# Mutating a minibinder against a Pelotomaculum helix-turn-helix protein

A tryptophan sits in a loop of the target, a helix-turn-helix protein from an unclassified Pelotomaculum, with basic residues on either side and a pair of valines on the preceding helix. A 66-residue minibinder is modelled against this surface. All structures and binding outcomes here come from computational prediction, not from measurement.

Target sequence, possibly one domain of the protein: MTVIELCRRAKGLSGVQLAKNLNLSRVVVSKIETGHKTWPRLRRDVSEALGVNEDVLFDETGRARVVPESELLKLLITKVN

Starting binder: QDEERDELLRKIPEIIREFMEGSSDEEFVEDARYMDRQVHKDFDVDDLKEFLEFLEDFIKEYKEKQ

In the starting complex, the binder's second helix lies against target residues Asn23 to Val27. Its third helix brings Phe51 and Phe54 to the target's Trp39, and acidic side chains to Lys31, Arg41 and Arg43. Each step mutates the current lead, the best design so far, and is compared with it.

## Step 1: Phe43 to Tyr and Glu61 to Gln

With Phe43 to Tyr and Glu61 to Gln, the computed outcome is negative for binding. In the starting binder, loop residue Phe43 packs against the target's Trp39 and Arg41, while Glu61 forms a salt bridge with target Lys31. The variant has no reliable placement, and neither mutation can be blamed alone.

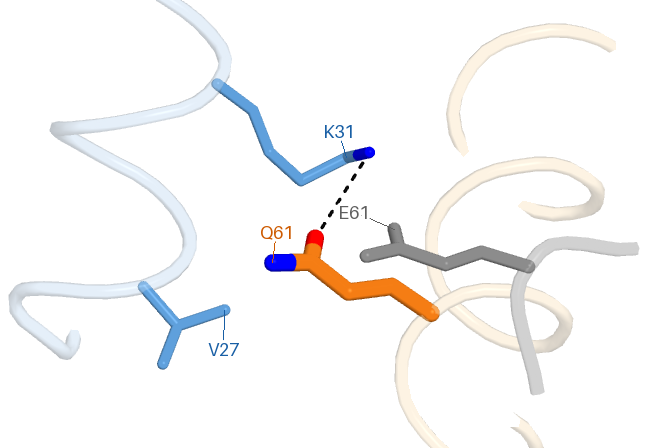
Glu61 to Gln near target Val27 and Lys31, with the old side chain gray, the new one orange and target residues blue. The close-ups each come from a single predicted structure, whose polar contacts are dashed; the text counts only contacts that most of the models share.

## Step 2: Tyr34 to Met

The Tyr34 to Met variant is predicted to be an improved binder. On the second helix, tyrosine rests against target Leu24 and Ser25; methionine keeps both and also reaches Asn23. A flexible chain may follow this loop more closely than a rigid ring. Met34 joins the current lead.

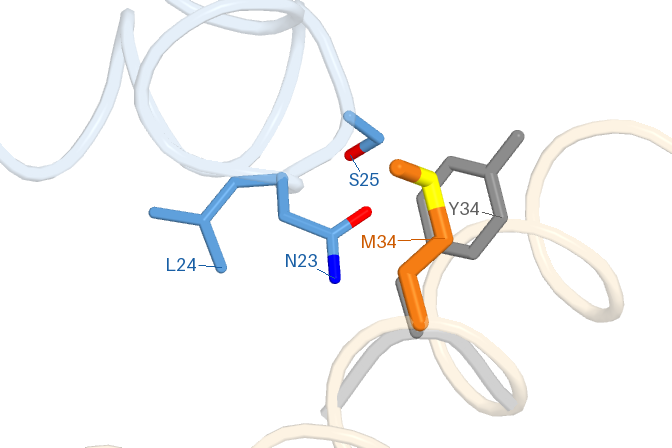
Tyr34 to Met beside target Asn23, Leu24 and Ser25.

## Step 3: Asp46 to Glu

Asp46 to Glu gives predicted binding comparable to the current lead's. Either acid only grazes target Pro40 from the third helix, which may be why length matters little, although binder Asp42 loses its backbone hydrogen bond to target Arg41. Asp46 stays.

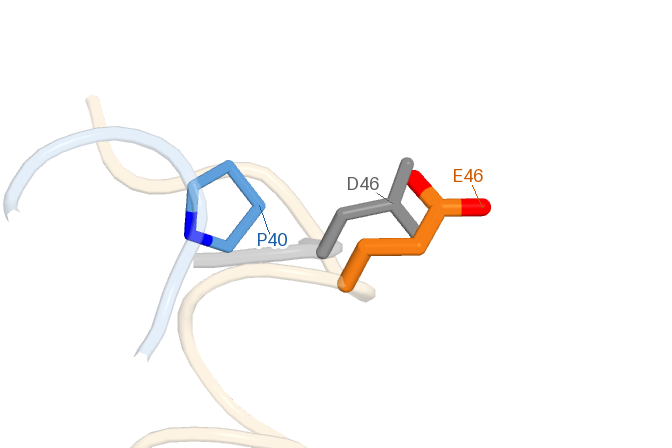
Asp46 to Glu near target Pro40.

## Step 4: Asp31 to Ala and Phe51 to Gly

Together, Asp31 to Ala and Phe51 to Gly lower the predicted affinity sharply. Asp31 had hydrogen-bonded to target Ser25 and touched Val27, and Phe51 had packed against target Trp39. No dependable pose remains. Glycine both removes a ring and tends to destabilize helices, but this pair cannot apportion the loss.

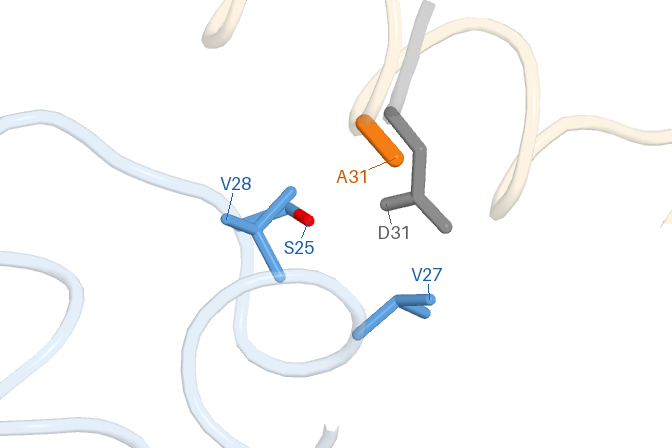
Asp31 to Ala near target Ser25, Val27 and Val28.

## Step 5: Phe51 to Gln

After Phe51 to Gln, the binder is expected to bind far more loosely. Replacing this one ring with a polar amide leaves the docking uncertain, suggesting that target Trp39 needs a large nonpolar partner here. Phe51 is retained.

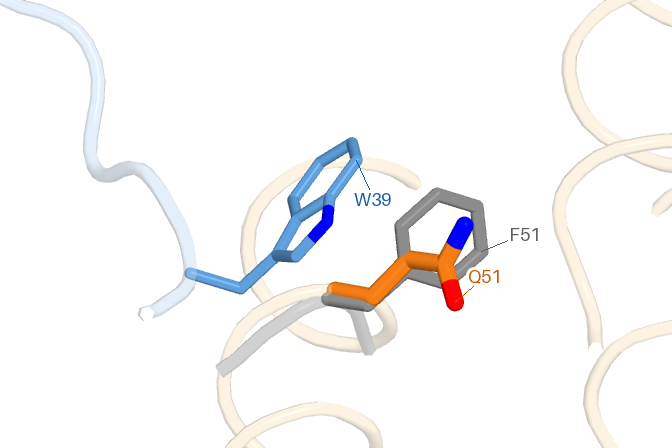
Phe51 to Gln beside target Trp39.

## Step 6: Phe54 to Val

Phe54 to Val is computed to be unfavorable for binding. The phenylalanine spans target Val28, His36 and Trp39, whereas valine touches only Lys37 and Trp39. Binder Glu50 also loses a salt bridge to target Lys37. Valine seems too short to bridge the target's helix and loop, and is dropped.

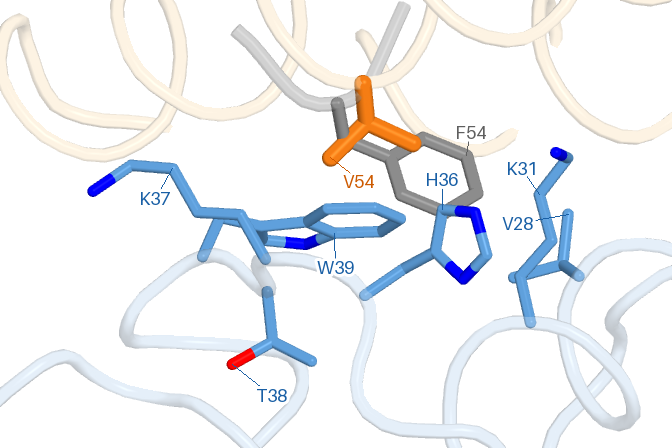
Phe54 to Val among target Val28, Lys31, His36, Lys37 and Trp39.

## Step 7: Gln38 to Tyr and Glu50 to Gln

For Gln38 to Tyr with Glu50 to Gln, the prediction is an improved binder. Gln38, on the second helix, had hydrogen-bonded to the target backbone at Leu22 and Asn23. Tyrosine gives up those bonds but keeps contact with Leu24, and both packs against and hydrogen-bonds to Trp39. Gln50 trades salt bridges with target Lys37 and Arg43 for a hydrogen bond to Arg43. Both mutations are carried forward.

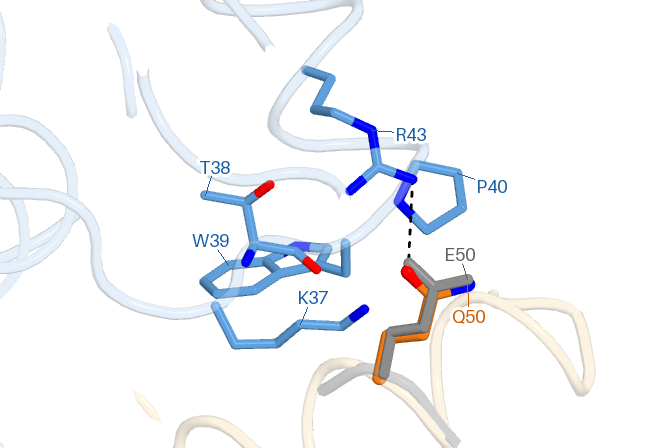
Glu50 to Gln near target Lys37, Trp39, Pro40 and Arg43.

## Step 8: Gln50 to Glu

Gln50 to Glu is modelled as binding about as well as the current lead. The salt bridges to target Lys37 and Arg43 return, and packing against Lys37, Trp39 and Pro40 persists. Charge appears optional here, which points to Tyr38 as the source of the previous gain. Gln50 stays.

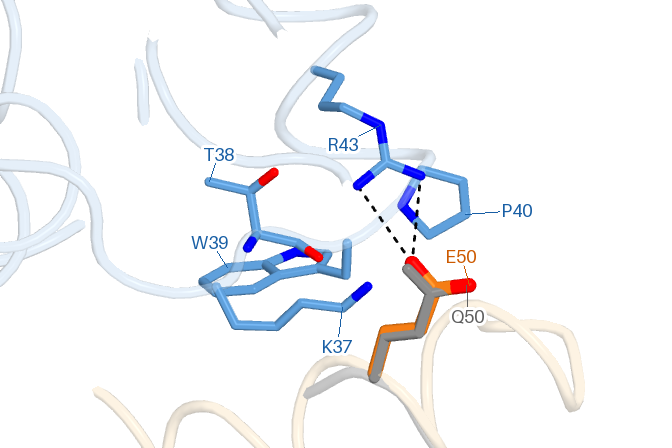
Gln50 to Glu near target Lys37, Trp39, Pro40 and Arg43.

## Step 9: Asp31 to Ala

On its own, Asp31 to Ala raises the predicted affinity. The hydrogen bond to target Ser25 disappears and alanine only brushes the surface, but binder Glu27 and Phe28 now pack against target Val27. Removing a charge beside the valines may let the second helix settle closer. Ala31 is adopted, and Gly51 looks the likely cause of the loss in step 4.

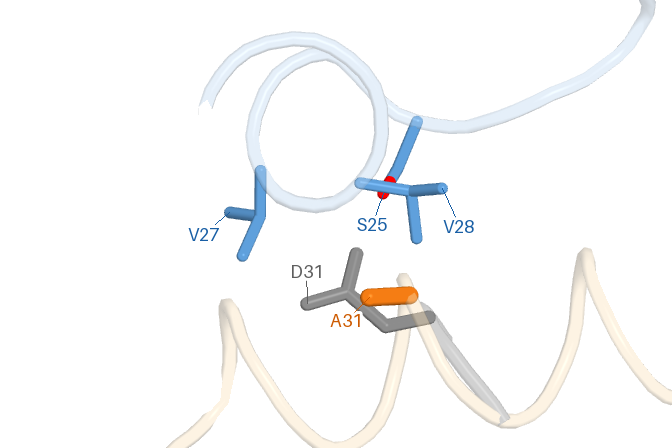
Asp31 to Ala near target Ser25, Val27 and Val28.

## Step 10: Phe54 to Leu

After Phe54 to Leu, predicted binding is much weaker. The ring had contacted target Val28, Lys31, His36 and Trp39, and with leucine no convincing pose emerges. Since valine also falls short, the position seems to need a broad, flat side chain as well as a hydrophobic one.

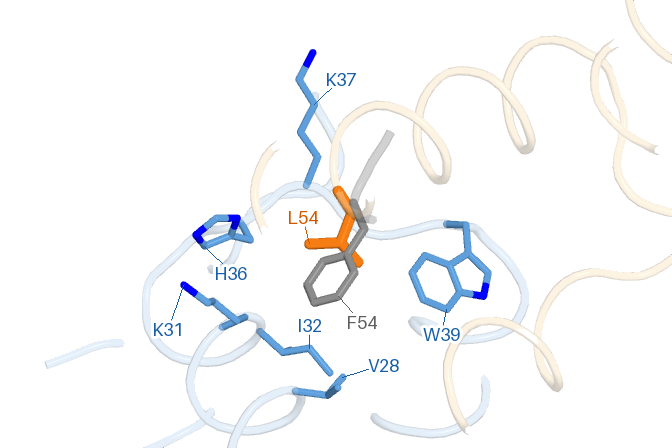
Phe54 to Leu among target Val28, Lys31, His36 and Trp39.

## Step 11: Phe43 to Pro and Phe54 to Leu

The computed effect of Phe43 to Pro with Phe54 to Leu is strongly negative. Phe43 had packed against target Arg41, and Phe54 against the patch around Trp39. The binder again lacks a trustworthy placement. Leu54 alone does as much, so little can be concluded about proline.

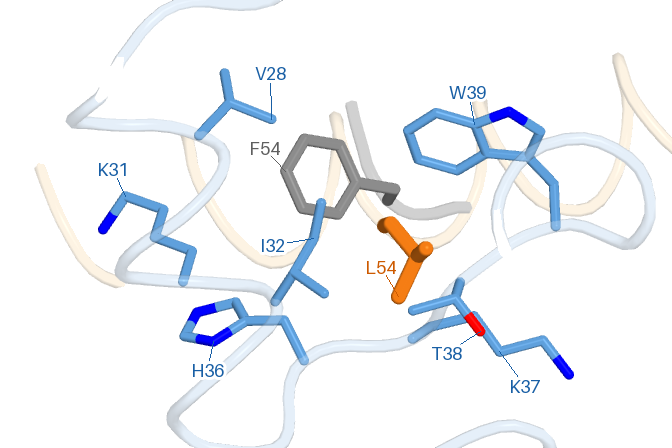
Phe54 to Leu near target Val28, Lys31, His36 and Trp39, with the variant overlaid on the earlier design's pose.

## Step 12: Met35 to Tyr and Phe58 to Leu

Met35 to Tyr with Phe58 to Leu yields a severely impaired binder in the prediction. On the second helix, methionine packs against target Val28, but tyrosine finds no lasting contact. On the third, Leu58 keeps target Lys31 but loses Val27. Binder Tyr38 also loses its hydrogen bond to target Trp39, and a new salt bridge from binder Glu27 to target Lys31 does not compensate.

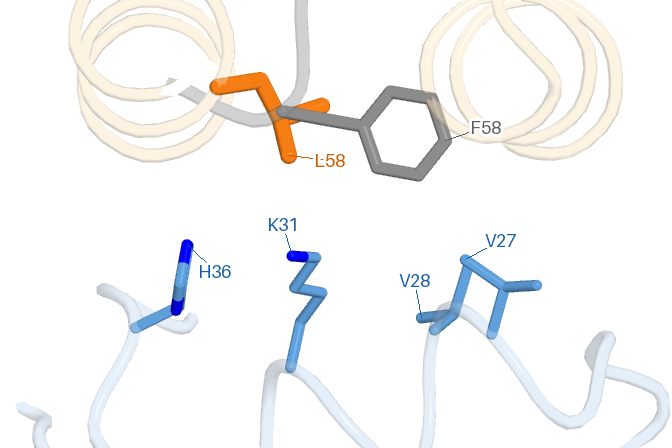
Phe58 to Leu near target Val27, Val28, Lys31 and His36.

## Step 13: Met35 to Lys and Phe58 to Tyr

Met35 to Lys with Phe58 to Tyr is predicted to bind far more weakly than the current lead. Lys35 leaves target Val28, Tyr58 keeps only target Lys31, and the Tyr38 hydrogen bond again disappears. Both pairs reduce packing on the target's valines, a plausible shared cause, though neither isolates a position. Met35 and Phe58 remain.

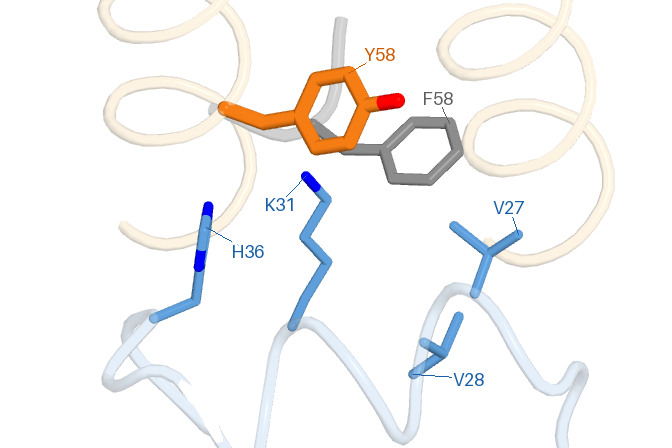
Phe58 to Tyr near target Val27, Val28, Lys31 and His36.

## Step 14: Asp46 to Gly and Phe51 to Tyr

Asp46 to Gly and Phe51 to Tyr together lower the computed affinity. Position 46 still skims target Pro40 and Tyr51 still meets target Trp39, but binder Asp47 loses a salt bridge to target Arg41. Either a glycine-loosened helix or a poorly accommodated hydroxyl could be responsible. The pair is set aside.

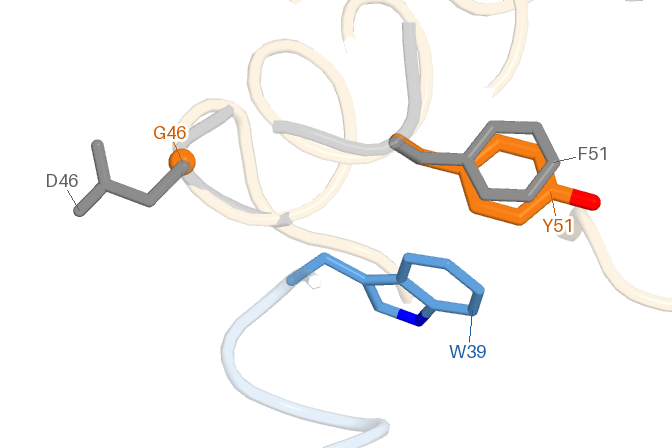
Phe51 to Tyr, made with Asp46 to Gly, beside target Trp39.

## Step 15: Glu61 to Gln

After Glu61 to Gln, the binder is expected to bind more loosely. Glutamate, late in the third helix, forms a salt bridge with target Lys31 and a hydrogen bond with His36. Glutamine keeps only a hydrogen bond to Lys31, and binder Tyr38 switches its hydrogen bond from target Trp39 to Asp45. Charge appears to matter here, so Glu61 stays.

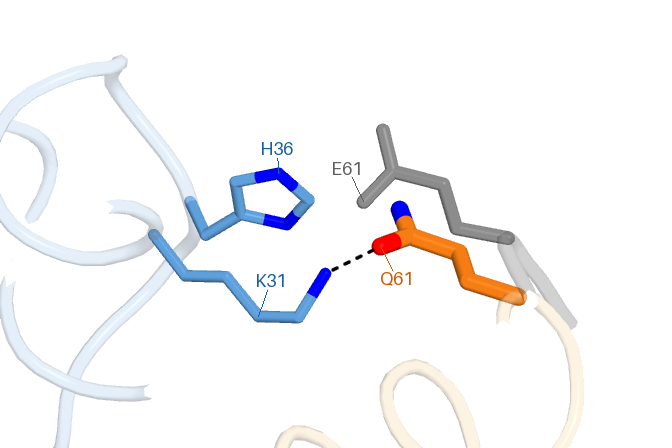
Glu61 to Gln beside target Lys31 and His36.

## Step 16: Asp57 to Leu and Glu61 to Asp

Asp57 to Leu with Glu61 to Asp is computed to weaken binding. Leu57 packs against target His36, which Asp57 hardly reached. The shorter Asp61 keeps both polar interactions but no longer packs against His36, and Tyr38 again switches partners. An acid at 61 is evidently no guarantee, though either mutation may cause the loss. Neither is kept.

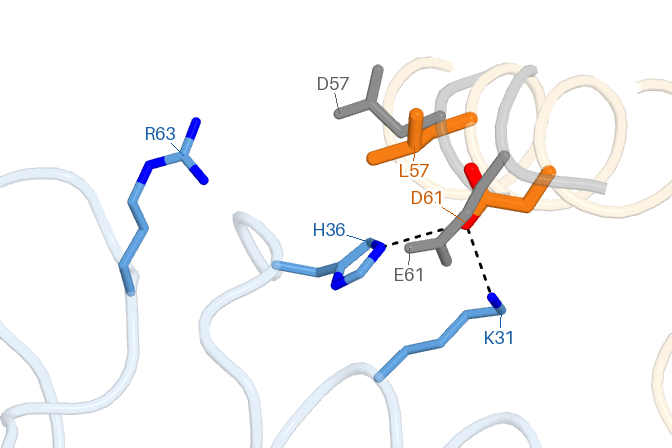
Glu61 to Asp and Asp57 to Leu near target Lys31, His36 and Arg63.

## Step 17: Pro13 to Lys and Met20 to Ile

The variant with Pro13 to Lys and Met20 to Ile is a predicted improvement. Both positions lie in the first helix, without sustained target contact before or after, so contacts do not explain the result. Removing a proline may steady the helix, but the mutations are not tested separately. Both enter the current lead.

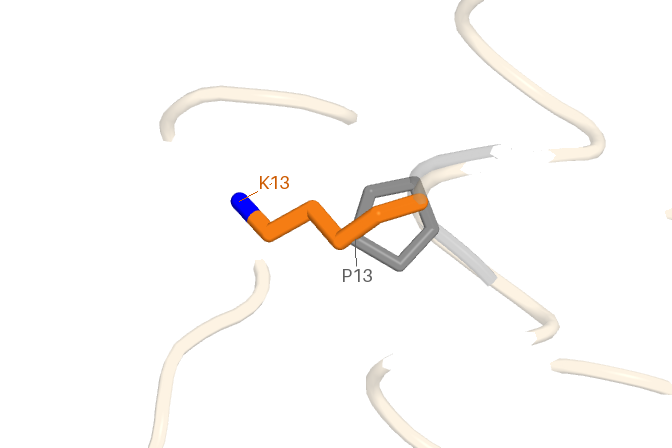
Pro13 to Lys, with no target residue close enough to draw.

## Step 18: Met35 to Leu and Phe51 to Gln

Met35 to Leu with Phe51 to Gln falls far below the current lead in predicted binding. Leu35 still touches target Val28 and Gln51 still touches target Trp39, while binder Asp47 loses packing against target Arg41. Given step 5, Gln51 could account for the drop, leaving leucine's effect unknown.

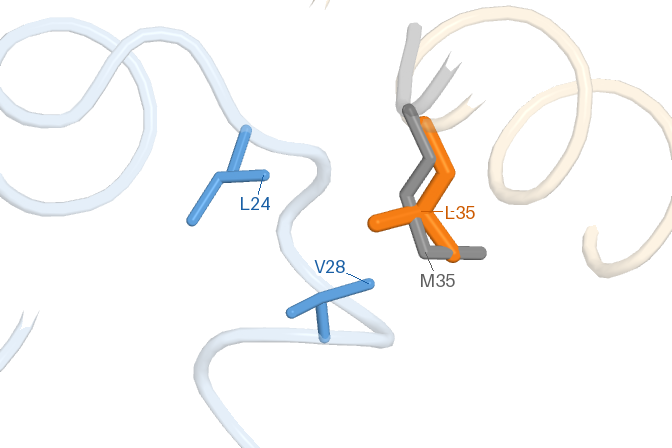
Met35 to Leu near target Leu24 and Val28.

## Step 19: Lys41 to Gln and Phe51 to Gln

Lys41 to Gln with Phe51 to Gln greatly lowers the modelled affinity. Binder position 41, in a loop, has no persistent target contact in either form. Gln51 reaches target Trp39, but the pose shifts and binder Met35 leaves target Val28. Touching the tryptophan with an amide is apparently no substitute for a ring.

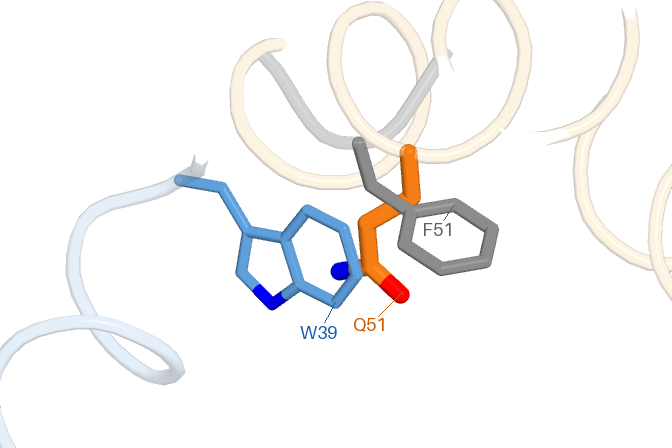
Phe51 to Gln beside target Trp39.

## The final design

The best design overall comes from step 17 and carries Pro13 to Lys, Met20 to Ile, Asp31 to Ala, Tyr34 to Met, Gln38 to Tyr and Glu50 to Gln. It is predicted to bind far better than the starting binder, with a confidently modelled interface.

Final binder: QDEERDELLRKIKEIIREFIEGSSDEEFVEAARMMDRYVHKDFDVDDLKQFLEFLEDFIKEYKEKQ

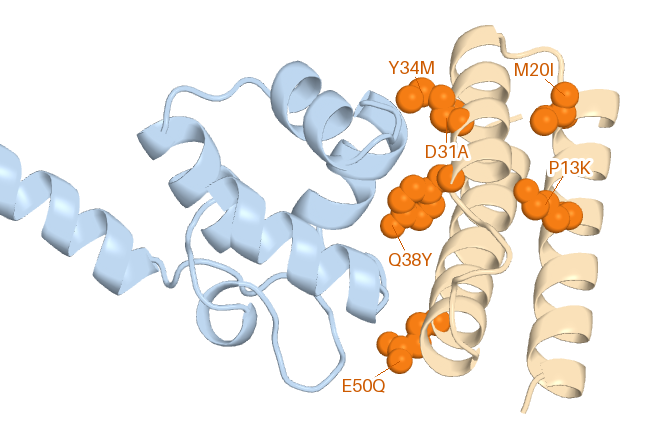
The final complex, with the target pale blue, the binder pale orange and side chains that differ from the start as orange spheres.

## What this target wants from a binder

The predictions favor aromatic side chains around the target's Trp39: phenylalanine at binder positions 51 and 54, and a tyrosine at 38 that can both pack and hydrogen-bond. Along target Leu24 to Val28, they favor flexible Met34 and small, uncharged Ala31. Met35 and Phe58 appear worth keeping, though they are only ever changed alongside another position.

Among polar positions, the predictions prefer glutamate at binder position 61, facing target Lys31 and His36, while 50 accepts glutamate or glutamine. Binder Asp42, Phe43 and Asp47 hold target Arg41 in the model, but none is tested alone. Away from the interface, Lys13 and Ile20 are favored as a pair.

The changes to avoid, on these predictions, are a polar amide or glycine at binder position 51, a smaller aliphatic residue at 54, loss of the charge at 61, and combinations that pull the binder off the target's Val27 and Val28.